# Antibody Fv variants against a Clostridiaceae Se/S carrier-like protein

The antibody covered a glutamate-rich helix, the loop following it, and the last strand and tail of its target, a putative Se/S carrier protein-like domain-containing protein from Clostridiaceae. All structures and binding changes described here were computed, and none was measured.

Target: MDFYLLVFKNTTDALVGEEDLKKHEIPHAVYPTPPQIIGSCGISMRFTETELPKVEERLEDGLMYKALYKLSKISIMKIKENEAS

Starting Fv: VH: QVQLVQSGAEVKKPGSSVKVSCKASGGITNDYLISWVRQAPGQGLEYLGWINMSSLTTKYNEKFKGRVTITADKSTSTAYMELSSLRSEDTAVYYCARNFAFWDGLLLFGYWGQGTMVTVSS VL: DVVMTQSPLSLPVTLGQPASISCRSSQSLLDSDGQNQLYWFQQRPGQSPRRLIYKGSYRRSGVPDRFSGSGSGTDFTLKISRVEAEDVGVYYCMQSIQEPYTFGQGTKLEIK

Modelled complex:
Amino acid sequence: MDFYLLVFKNTTDALVGEEDLKKHEIPHAVYPTPPQIIGSCGISMRFTETELPKVEERLEDGLMYKALYKLSKISIMKIKENEAS
Amino acid sequence: QVQLVQSGAEVKKPGSSVKVSCKASGGITNDYLISWVRQAPGQGLEYLGWINMSSLTTKYNEKFKGRVTITADKSTSTAYMELSSLRSEDTAVYYCARNFAFWDGLLLFGYWGQGTMVTVSS
Amino acid sequence: DVVMTQSPLSLPVTLGQPASISCRSSQSLLDSDGQNQLYWFQQRPGQSPRRLIYKGSYRRSGVPDRFSGSGSGTDFTLKISRVEAEDVGVYYCMQSIQEPYTFGQGTKLEIK
Repeated sequence: MDFYLLVFKNTTDALVGEEDLKKHEIPHAVYPTPPQIIGSCGISMRFTETELPKVEERLEDGLMYKALYKLSKISIMKIKENEAS
Repeated sequence: QVQLVQSGAEVKKPGSSVKVSCKASGGITNDYLISWVRQAPGQGLEYLGWINMSSLTTKYNEKFKGRVTITADKSTSTAYMELSSLRSEDTAVYYCARNFAFWDGLLLFGYWGQGTMVTVSS
Repeated sequence: DVVMTQSPLSLPVTLGQPASISCRSSQSLLDSDGQNQLYWFQQRPGQSPRRLIYKGSYRRSGVPDRFSGSGSGTDFTLKISRVEAEDVGVYYCMQSIQEPYTFGQGTKLEIK
């Protein structure tokens, strides 16, 4: 089954991100960041397609992240990179 | 917090032009569009068009073809909407609003400016 | 253009009672990803519009849980389970399946 990873630059952002998702009651799991995603915190937030609109709203509101990926059995696809500036 | 602040009210004569500004602040991303929507007194909302604040590309509601120009100054995070050849039916509150861009979609109108009243009268 | 039709256009309600607003589109708002490209906005007297519901049924963070959106395709409903005084204003649906984005006519909610 496909799922999504919200990937963070560092541990501080990951912890803030986890608390934000929890506060907004968005189902998620802590997930080890795949090694092919370099330059990131080793901790990511996993969620399913059902939660995608809610997570996107959190990003709209300014939650810090590095990138959003879609994962399947056969692929890791970056679907959004934070152009934060 | 994200905030959109618009320029002040305008009174204009028929046949003239108006340019309304919208300054975005408080956000930490540049991946957004500024859209323009108007509301005539006692009436509903009407979409005018947008500008992508990163690429400066634009798109317009064809109803306003040739009369609306949307521009931006990236260095000040400010978008502008200019409406030319003004008529009395252009009297309205003009709003800017922010659309958040994703790879394969948008979240629309999450933040709105306070509105700018434009009155067209002789 | 996609035509958005709201009913009722005027909605007097008793405080604490439920309210329901219907929105119909001239074509399906369901996109290829299975998401309804439908929004609900609230405009309180003298204020700018405020997004309440996005993608048909997702309530924006900070919007009270007495607000809910439902429906799919061409028929959508905004419900307020218990109307409060602060809910007075005009409610608009809007489609985003194609440009130009278009709004319903608005539903004015008033306290009886």

Binder residues carry HC (heavy chain) or LC (light chain) and are numbered sequentially along each chain; unprefixed residues are the target's. Initially, CDR-H3, CDR-L2 and nearby LC framework lay along the helix from Pro53 to Asp61, while CDR-H1 reached Gly62, Met64 and Lys80. Each candidate was made from, and compared with, the best design so far, called the template.

## 1. HC I28T and LC D33N

HC Ile28 in CDR-H1 had rested against Gly62 and Met64, and LC Asp33 in CDR-L1 had grazed Glu49. Computed binding went up sharply, and both changes were kept. HC Thr28 retained the packing and hydrogen-bonded to the Gly62 backbone and Ser85, while its loop neighbours gained bonds to Glu83 and Ser85. LC Asn33 made no lasting contact. Anchoring the tail probably helped, though removing a negative charge near Glu49 may also have contributed.

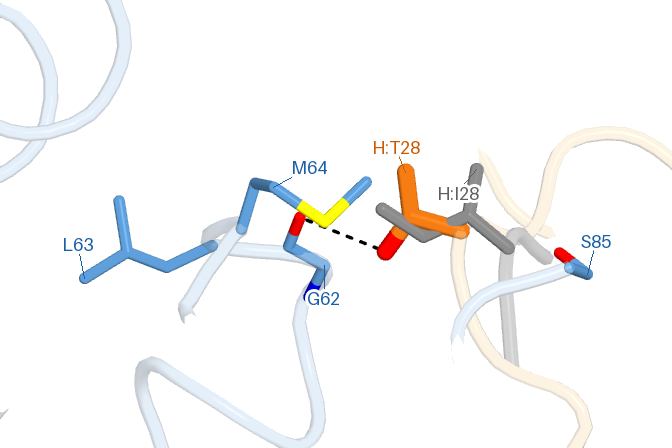
HC I28T beside Gly62, Met64 and Ser85, with the old side chain gray, the new one orange and target residues blue. Here and below, any dashes link polar atoms that lie close in one sampled model; the description keeps to bonds found in a majority of the models.

## 2. HC S54Y, F100A and A101I with LC Q35R

HC Ser54 in CDR-H2 had hydrogen-bonded to Glu83. In CDR-H3, HC Phe100 had covered Glu56, Leu59 and Glu60, and HC Ala101 had brushed Lys80. LC Gln35 in CDR-L1 had scarcely reached Pro53.

Computed binding went up, and all four changes entered the template. LC Arg35 formed a salt bridge with Glu49 and lay against Pro53, and the HC Ile101 backbone bonded to Lys80. HC Ala100 kept only Glu60, and HC Tyr54 skimmed Glu83. A positive charge plausibly suited the acidic helix, but no change was isolated.

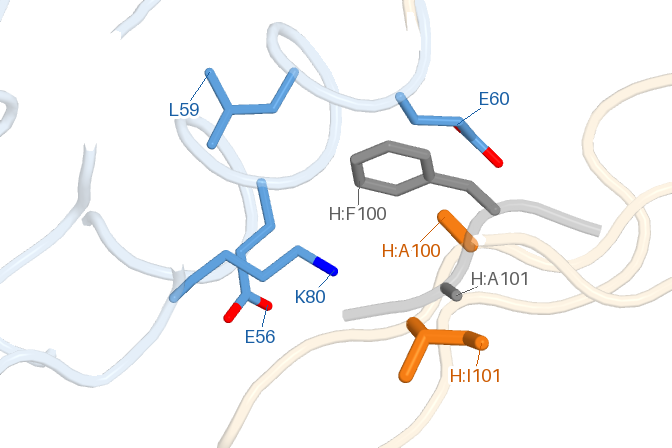
HC F100A and A101I with Glu56, Leu59, Glu60 and Lys80.

## 3. HC W103G

HC Trp103 in CDR-H3 had leaned on Lys70 and Ile79. With glycine there, computed binding went up, and this candidate became the template. HC Gly103 made a backbone-to-backbone hydrogen bond with Ile79, suggesting that removing the bulky ring let the loop settle against the target's strand.

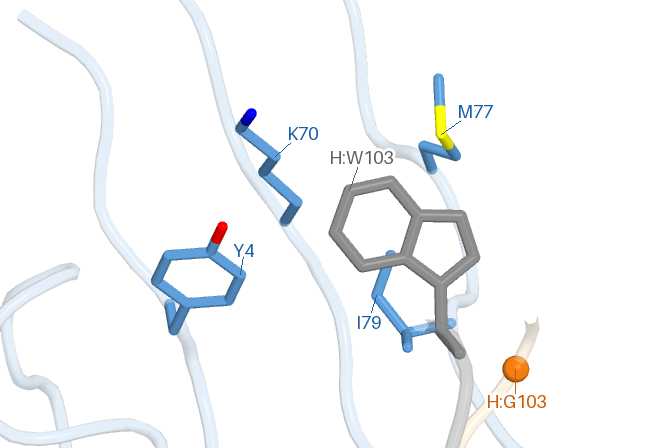
HC W103G near Tyr4, Lys70, Met77 and Ile79.

## 4. LC S96G

LC Ser96 in CDR-L3 had made no persistent target contact. Computed binding was essentially unchanged, so the template stayed. Glycine made no such contact either, as expected for a position outside the interface.

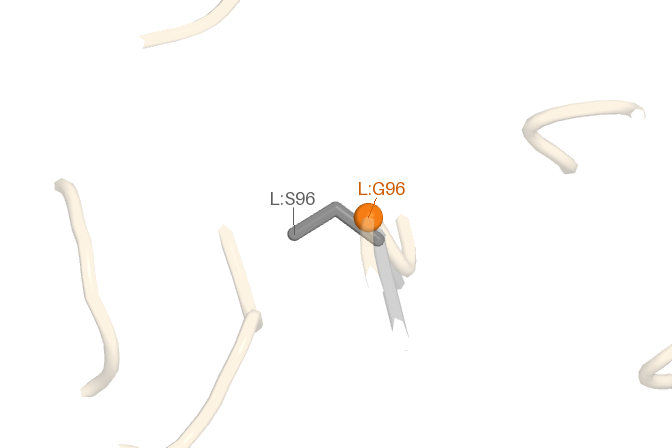
LC S96G, with no target residue close enough to draw.

## 5. LC Y54F

The framework residue LC Tyr54 had lain over Pro53 and Glu57, hydrogen-bonding to the latter. Computed binding held about level, and the change was not adopted. Phenylalanine lost the bond but kept the packing and added Lys54, so the ring seemed more important than its hydroxyl.

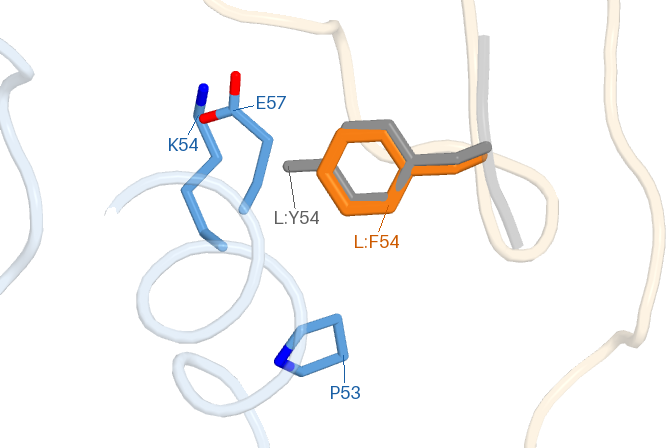
LC Y54F alongside Pro53, Lys54 and Glu57.

## 6. HC L107K and G110A

In CDR-H3, HC Leu107 had sat among Glu56, Glu57 and Glu60, while HC Gly110 had just reached Glu60. Computed binding went down steeply, and the pair was dropped. No reliable complex was predicted, leaving the new contacts unknown. Despite its complementary charge, lysine may have fitted the glutamates' carbon stems poorly, or the added alanine methyl may have strained the loop.

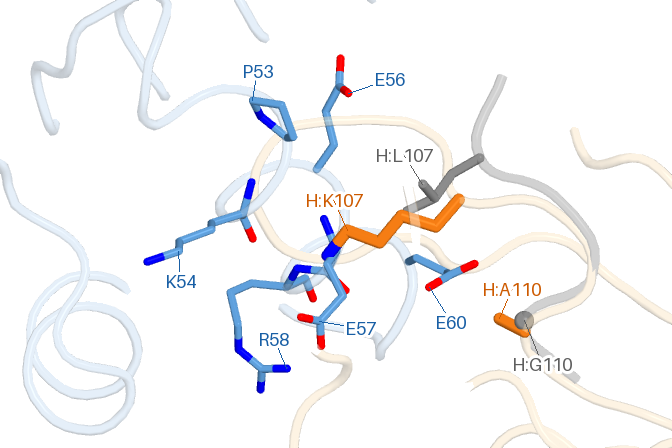
HC L107K and G110A, overlaid on the template's pose near Glu56, Glu57 and Glu60.

## 7. HC I101W and LC R35K

HC Ile101 had bonded to Lys80 through its backbone, and LC Arg35 had engaged Glu49 and Pro53. The template was retained because computed binding went far down. The Lys80 bond and Glu49 salt bridge survived, but LC Lys35 lacked arginine's bond to the Glu49 backbone, and CDR-H1 lost bonds to the tail. Either tryptophan's bulk or lysine's more limited hydrogen bonding could have been responsible.

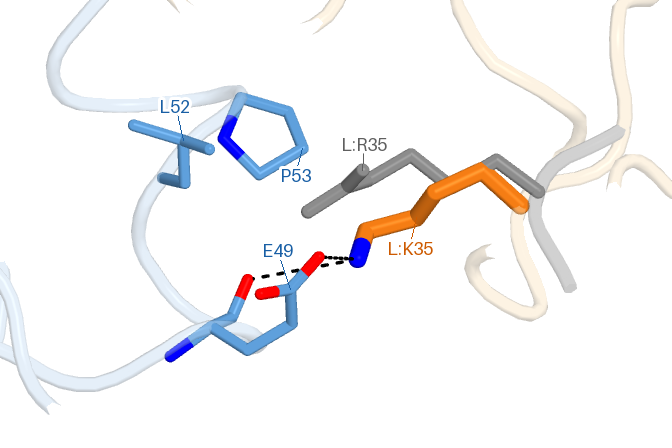
LC R35K next to Glu49, Leu52 and Pro53.

## 8. HC T29D, D31N and Y54K with LC R35Y

HC Thr29 had bonded to Glu83 and Ser85, and HC Tyr54 had touched Glu83. HC Asp31 and LC Arg35 had formed salt bridges with Lys80 and Glu49, respectively. Computed binding went down, and the set was discarded. New bridges joined HC Asp29 to Lys80 and HC Lys54 to Glu83, while HC Asn31 and LC Tyr35 met their old partners without a charge. The new pairs apparently did not offset the lost ones and a looser hold on Gly62.

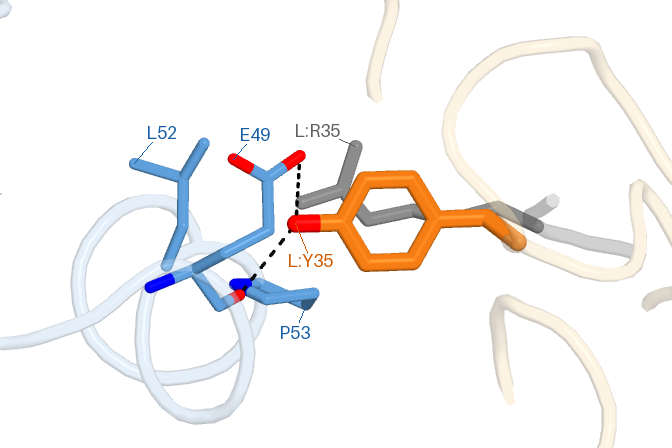
LC R35Y with Glu49, Leu52 and Pro53.

## 9. HC Y54H and F102D with LC N33H and R59K

HC Tyr54 had contacted Glu83, and HC Phe102 in CDR-H3 had pressed against Glu56 and Leu59. LC Asn33 and LC Arg59 had only grazed Glu49 and Glu57, respectively. Computed binding went down markedly, and nothing was kept. The complex could not be modelled with confidence. Replacing a hydrophobic ring with a carboxylate beside Glu56 was a plausible cause, though it was not tested alone.

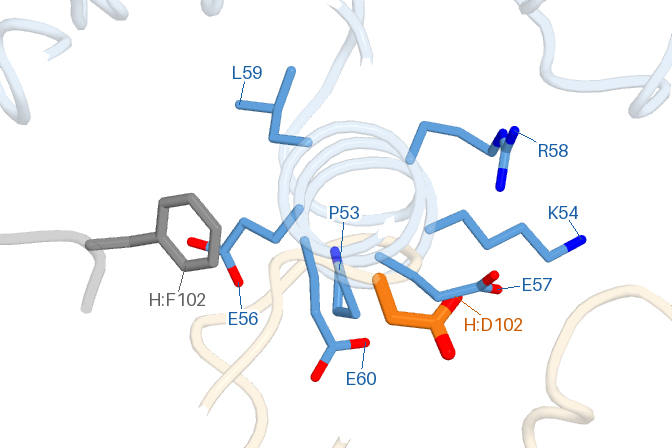
HC F102D, placed on the template's pose near Glu56, Leu59 and Glu60.

## 10. HC G103L

HC Gly103 had paired with the Ile79 backbone. Leucine sent computed binding sharply down and was rejected. It preserved that bond and added packing against Met77 and Ile79, but CDR-H1 lost bonds to Gly62, Glu83 and Ser85. Like tryptophan before it, a large side chain here may have hindered the seating of the heavy chain.

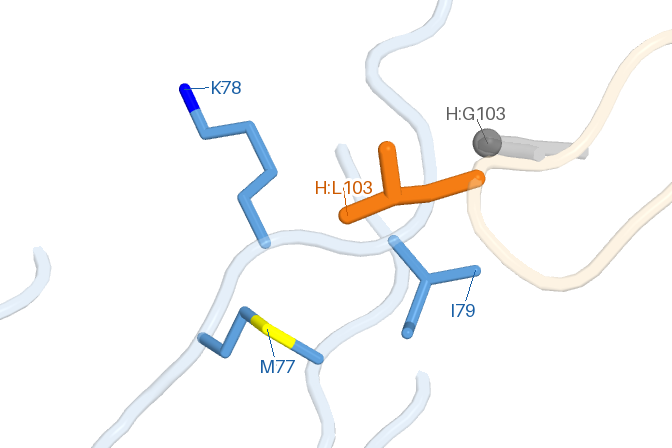
HC G103L beside Met77, Lys78 and Ile79.

## 11. HC N30Y and Y111H

HC Asn30 had paired with the Glu83 backbone and touched Ser85; HC Tyr111 in CDR-H3 had rested on Glu60 and bonded to Asp61. Computed binding went down, leaving the template in place. HC Tyr30 lay against Asn82 and Glu83 without the backbone bond, and HC His111 kept only Glu60. Either missing hydrogen bond might have mattered.

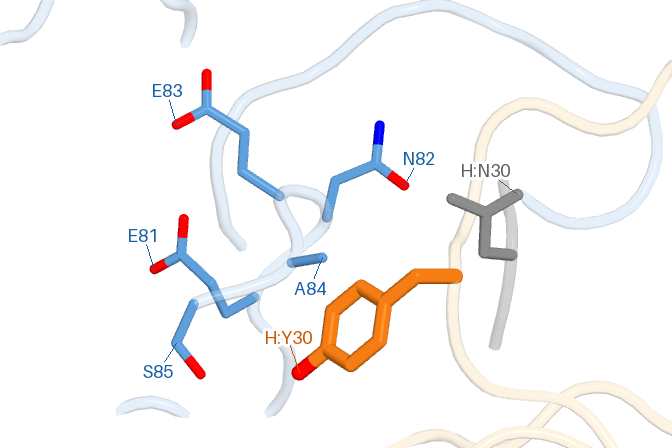
HC N30Y by the target's tail, Glu81 to Ser85.

## 12. LC R60Y

LC Arg60 in CDR-L2 had made only glancing contact with Glu57 and Glu60. Computed binding nevertheless went down greatly, and arginine was retained. No dependable pose emerged, and the sparse contacts did not explain the loss. Arginine bridged to Asp61 in several other models, so its charge may have supported binding to this acidic patch.

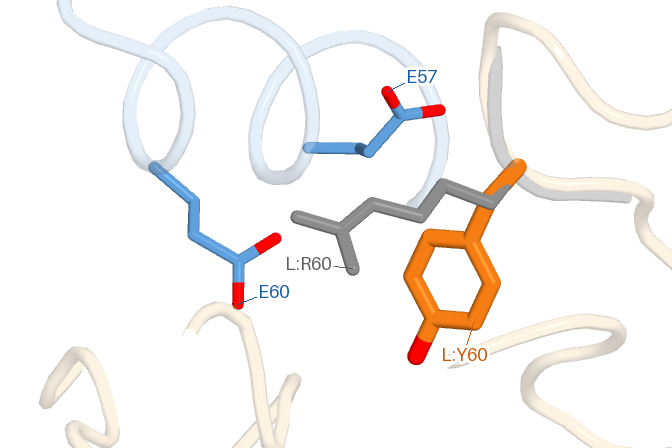
LC R60Y, superimposed on the template's pose beside Glu57 and Glu60.

## 13. HC Y54F and I101V

HC Tyr54 had lain against Glu83, and the HC Ile101 backbone had bonded to Lys80. Computed binding scarcely moved, and the template stood. Both contacts persisted, suggesting that neither the tyrosine hydroxyl nor isoleucine's extra carbon was needed.

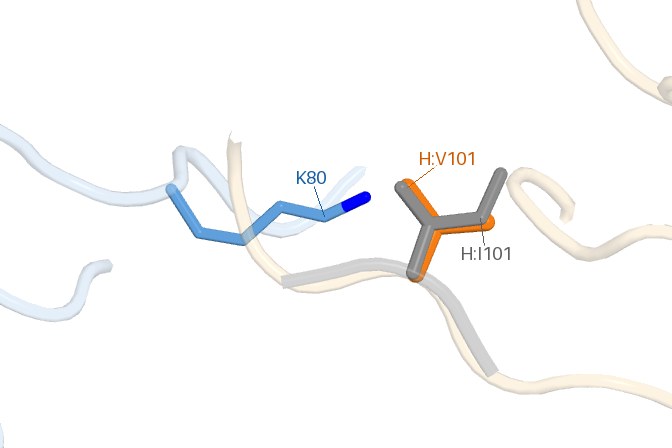
HC I101V next to Lys80.

## 14. HC Y111H with LC R35M, Y54W and Y58S

Along the helix, HC Tyr111 had bonded to Asp61, LC Arg35 to Glu49 and LC Tyr54 to Glu57. LC Tyr58 in CDR-L2 had covered Pro53 and Lys54 and bonded to the Thr50 backbone. Computed binding went down heavily, and the candidate was set aside. Its docking was too uncertain to assign contacts, but disturbing several helix anchors at once probably cost both packing and polar bonds.

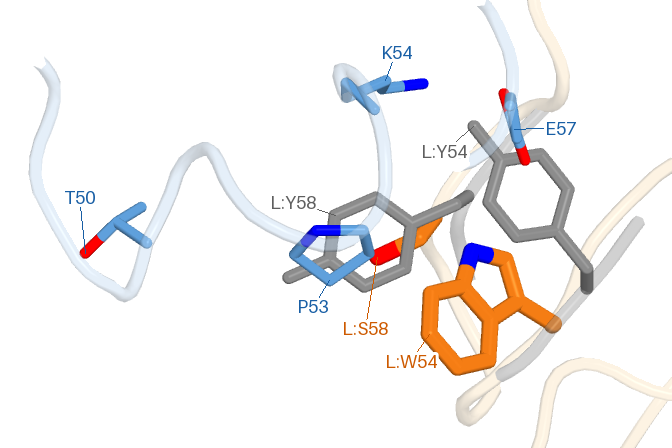
LC Y54W and Y58S with Thr50, Pro53, Lys54 and Glu57.

## 15. HC T29H and I101Q

HC Thr29 had held Glu83 and Ser85, and HC Ile101 had bonded to Lys80. Together the changes drove computed binding far down, and neither was kept. HC Gln101 preserved the backbone bond, but HC His29 merely brushed the tail, and its neighbours lost their backbone pairing. A loosened tail was one possible cause, and loss of a compact, branched side chain at HC 101 was another.

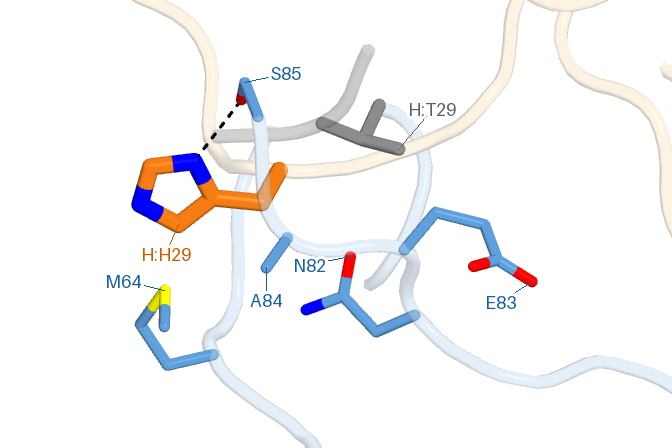
HC T29H near Met64 and Asn82 to Ser85.

## 16. HC T29L, G103K and L107Y with LC R60H

HC Thr29 had bonded to the tail and HC Gly103 to Ile79. HC Leu107 had contacted Glu56, Glu57 and Glu60, and LC Arg60 had skimmed the last two. Computed binding went down, so the template remained. HC Tyr107 and LC His60 gained hydrogen bonds to Glu56 and Glu57, respectively, whereas HC Leu29 left the tail and HC Lys103 touched Ile79 without backbone pairing. The losses seemingly outweighed the gains on the helix.

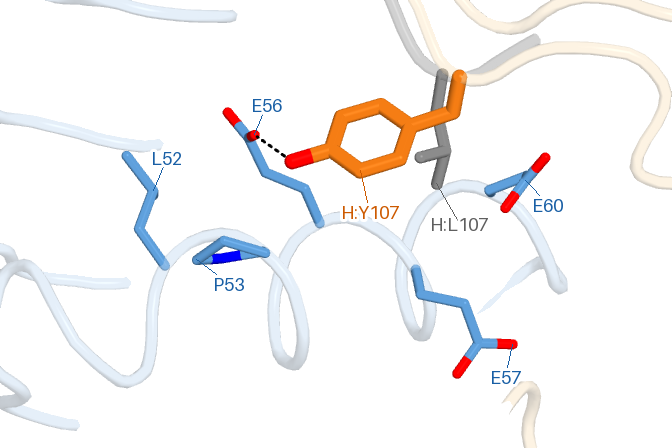
HC L107Y among Pro53, Glu56, Glu57 and Glu60.

## 17. HC T29D and Y54L

HC Thr29 had bonded to Ser85 and to Glu83, which HC Tyr54 also touched. Computed binding stayed about the same, and the pair was not carried forward. HC Aspartate at position 29 kept the Glu83 bond and bridged to Lys80, perhaps compensating for lost Ser85 contacts. HC Leu54 still lay against Glu83.

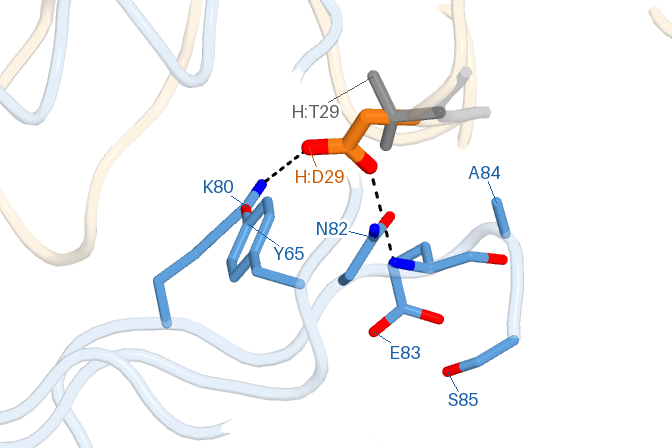
HC T29D with Tyr65, Lys80, Glu83 and Ser85.

## 18. HC D31N

HC Asp31 in CDR-H1 had formed a salt bridge with Lys80 and touched Glu83. Computed binding went down sharply, and aspartate stayed. Asparagine still touched Glu83 but held Lys80 only through a backbone hydrogen bond. Since the two side chains are similar in size, charge was the likely difference. The milder loss in candidate 8 may have reflected a substitute bridge from HC Asp29.

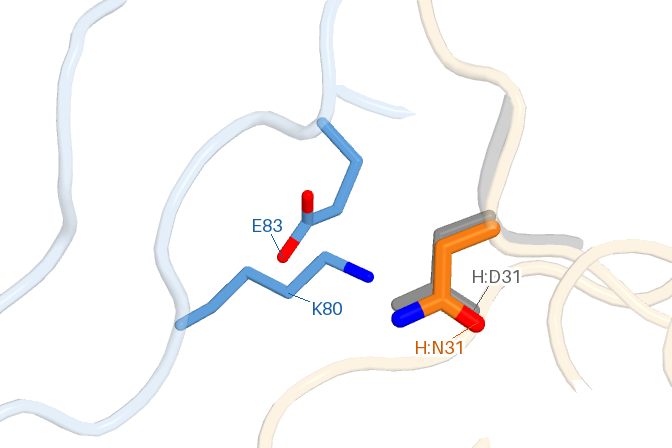
HC D31N beside Lys80 and Glu83.

## Final design and target preferences

Candidate 3 was the best overall, with computed binding far above the start. It carried HC I28T, S54Y, F100A, A101I and W103G, together with LC D33N and Q35R.

Final Fv: VH: QVQLVQSGAEVKKPGSSVKVSCKASGGTTNDYLISWVRQAPGQGLEYLGWINMYSLTTKYNEKFKGRVTITADKSTSTAYMELSSLRSEDTAVYYCARNAIFGDGLLLFGYWGQGTMVTVSS VL: DVVMTQSPLSLPVTLGQPASISCRSSQSLLDSNGRNQLYWFQQRPGQSPRRLIYKGSYRRSGVPDRFSGSGSGTDFTLKISRVEAEDVGVYYCMQSIQEPYTFGQGTKLEIK

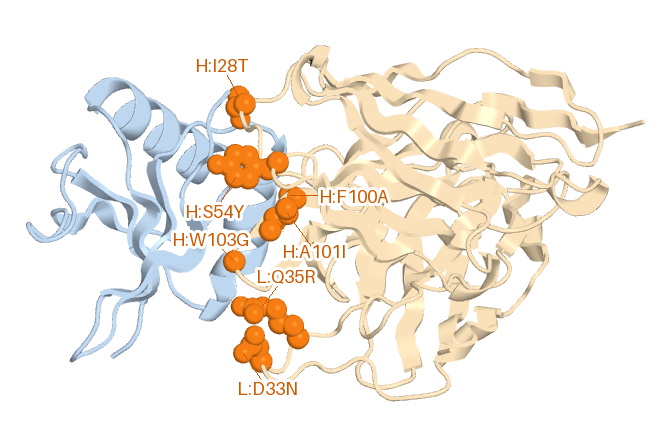
The final complex, with the target pale blue, the binder pale orange and side chains differing from the start as orange spheres.

At the strand and tail, the predictions favored a negative charge at HC 31 for Lys80 and glycine at HC 103 against Ile79, both supported by single changes. Combined changes pointed to small polar residues at HC 28 to 30 and isoleucine or valine at HC 101.

Along the helix, the favored models combined hydrophobic packing from HC Phe102 and HC Leu107 with aromatic rings at HC 111, LC 54 and LC 58. They also placed arginines at LC 35 for Glu49, LC 51 for Glu60, and LC 60 near the same acidic patch. HC 54 and LC 96 tolerated some variation.

The predictions argued against bulk at HC 103, neutralizing HC Asp31 and exchanging LC Arg60 for tyrosine. Less directly, they disfavored an acid at HC 102 and large residues at HC 29 or 30 that disrupted hydrogen bonding to the tail.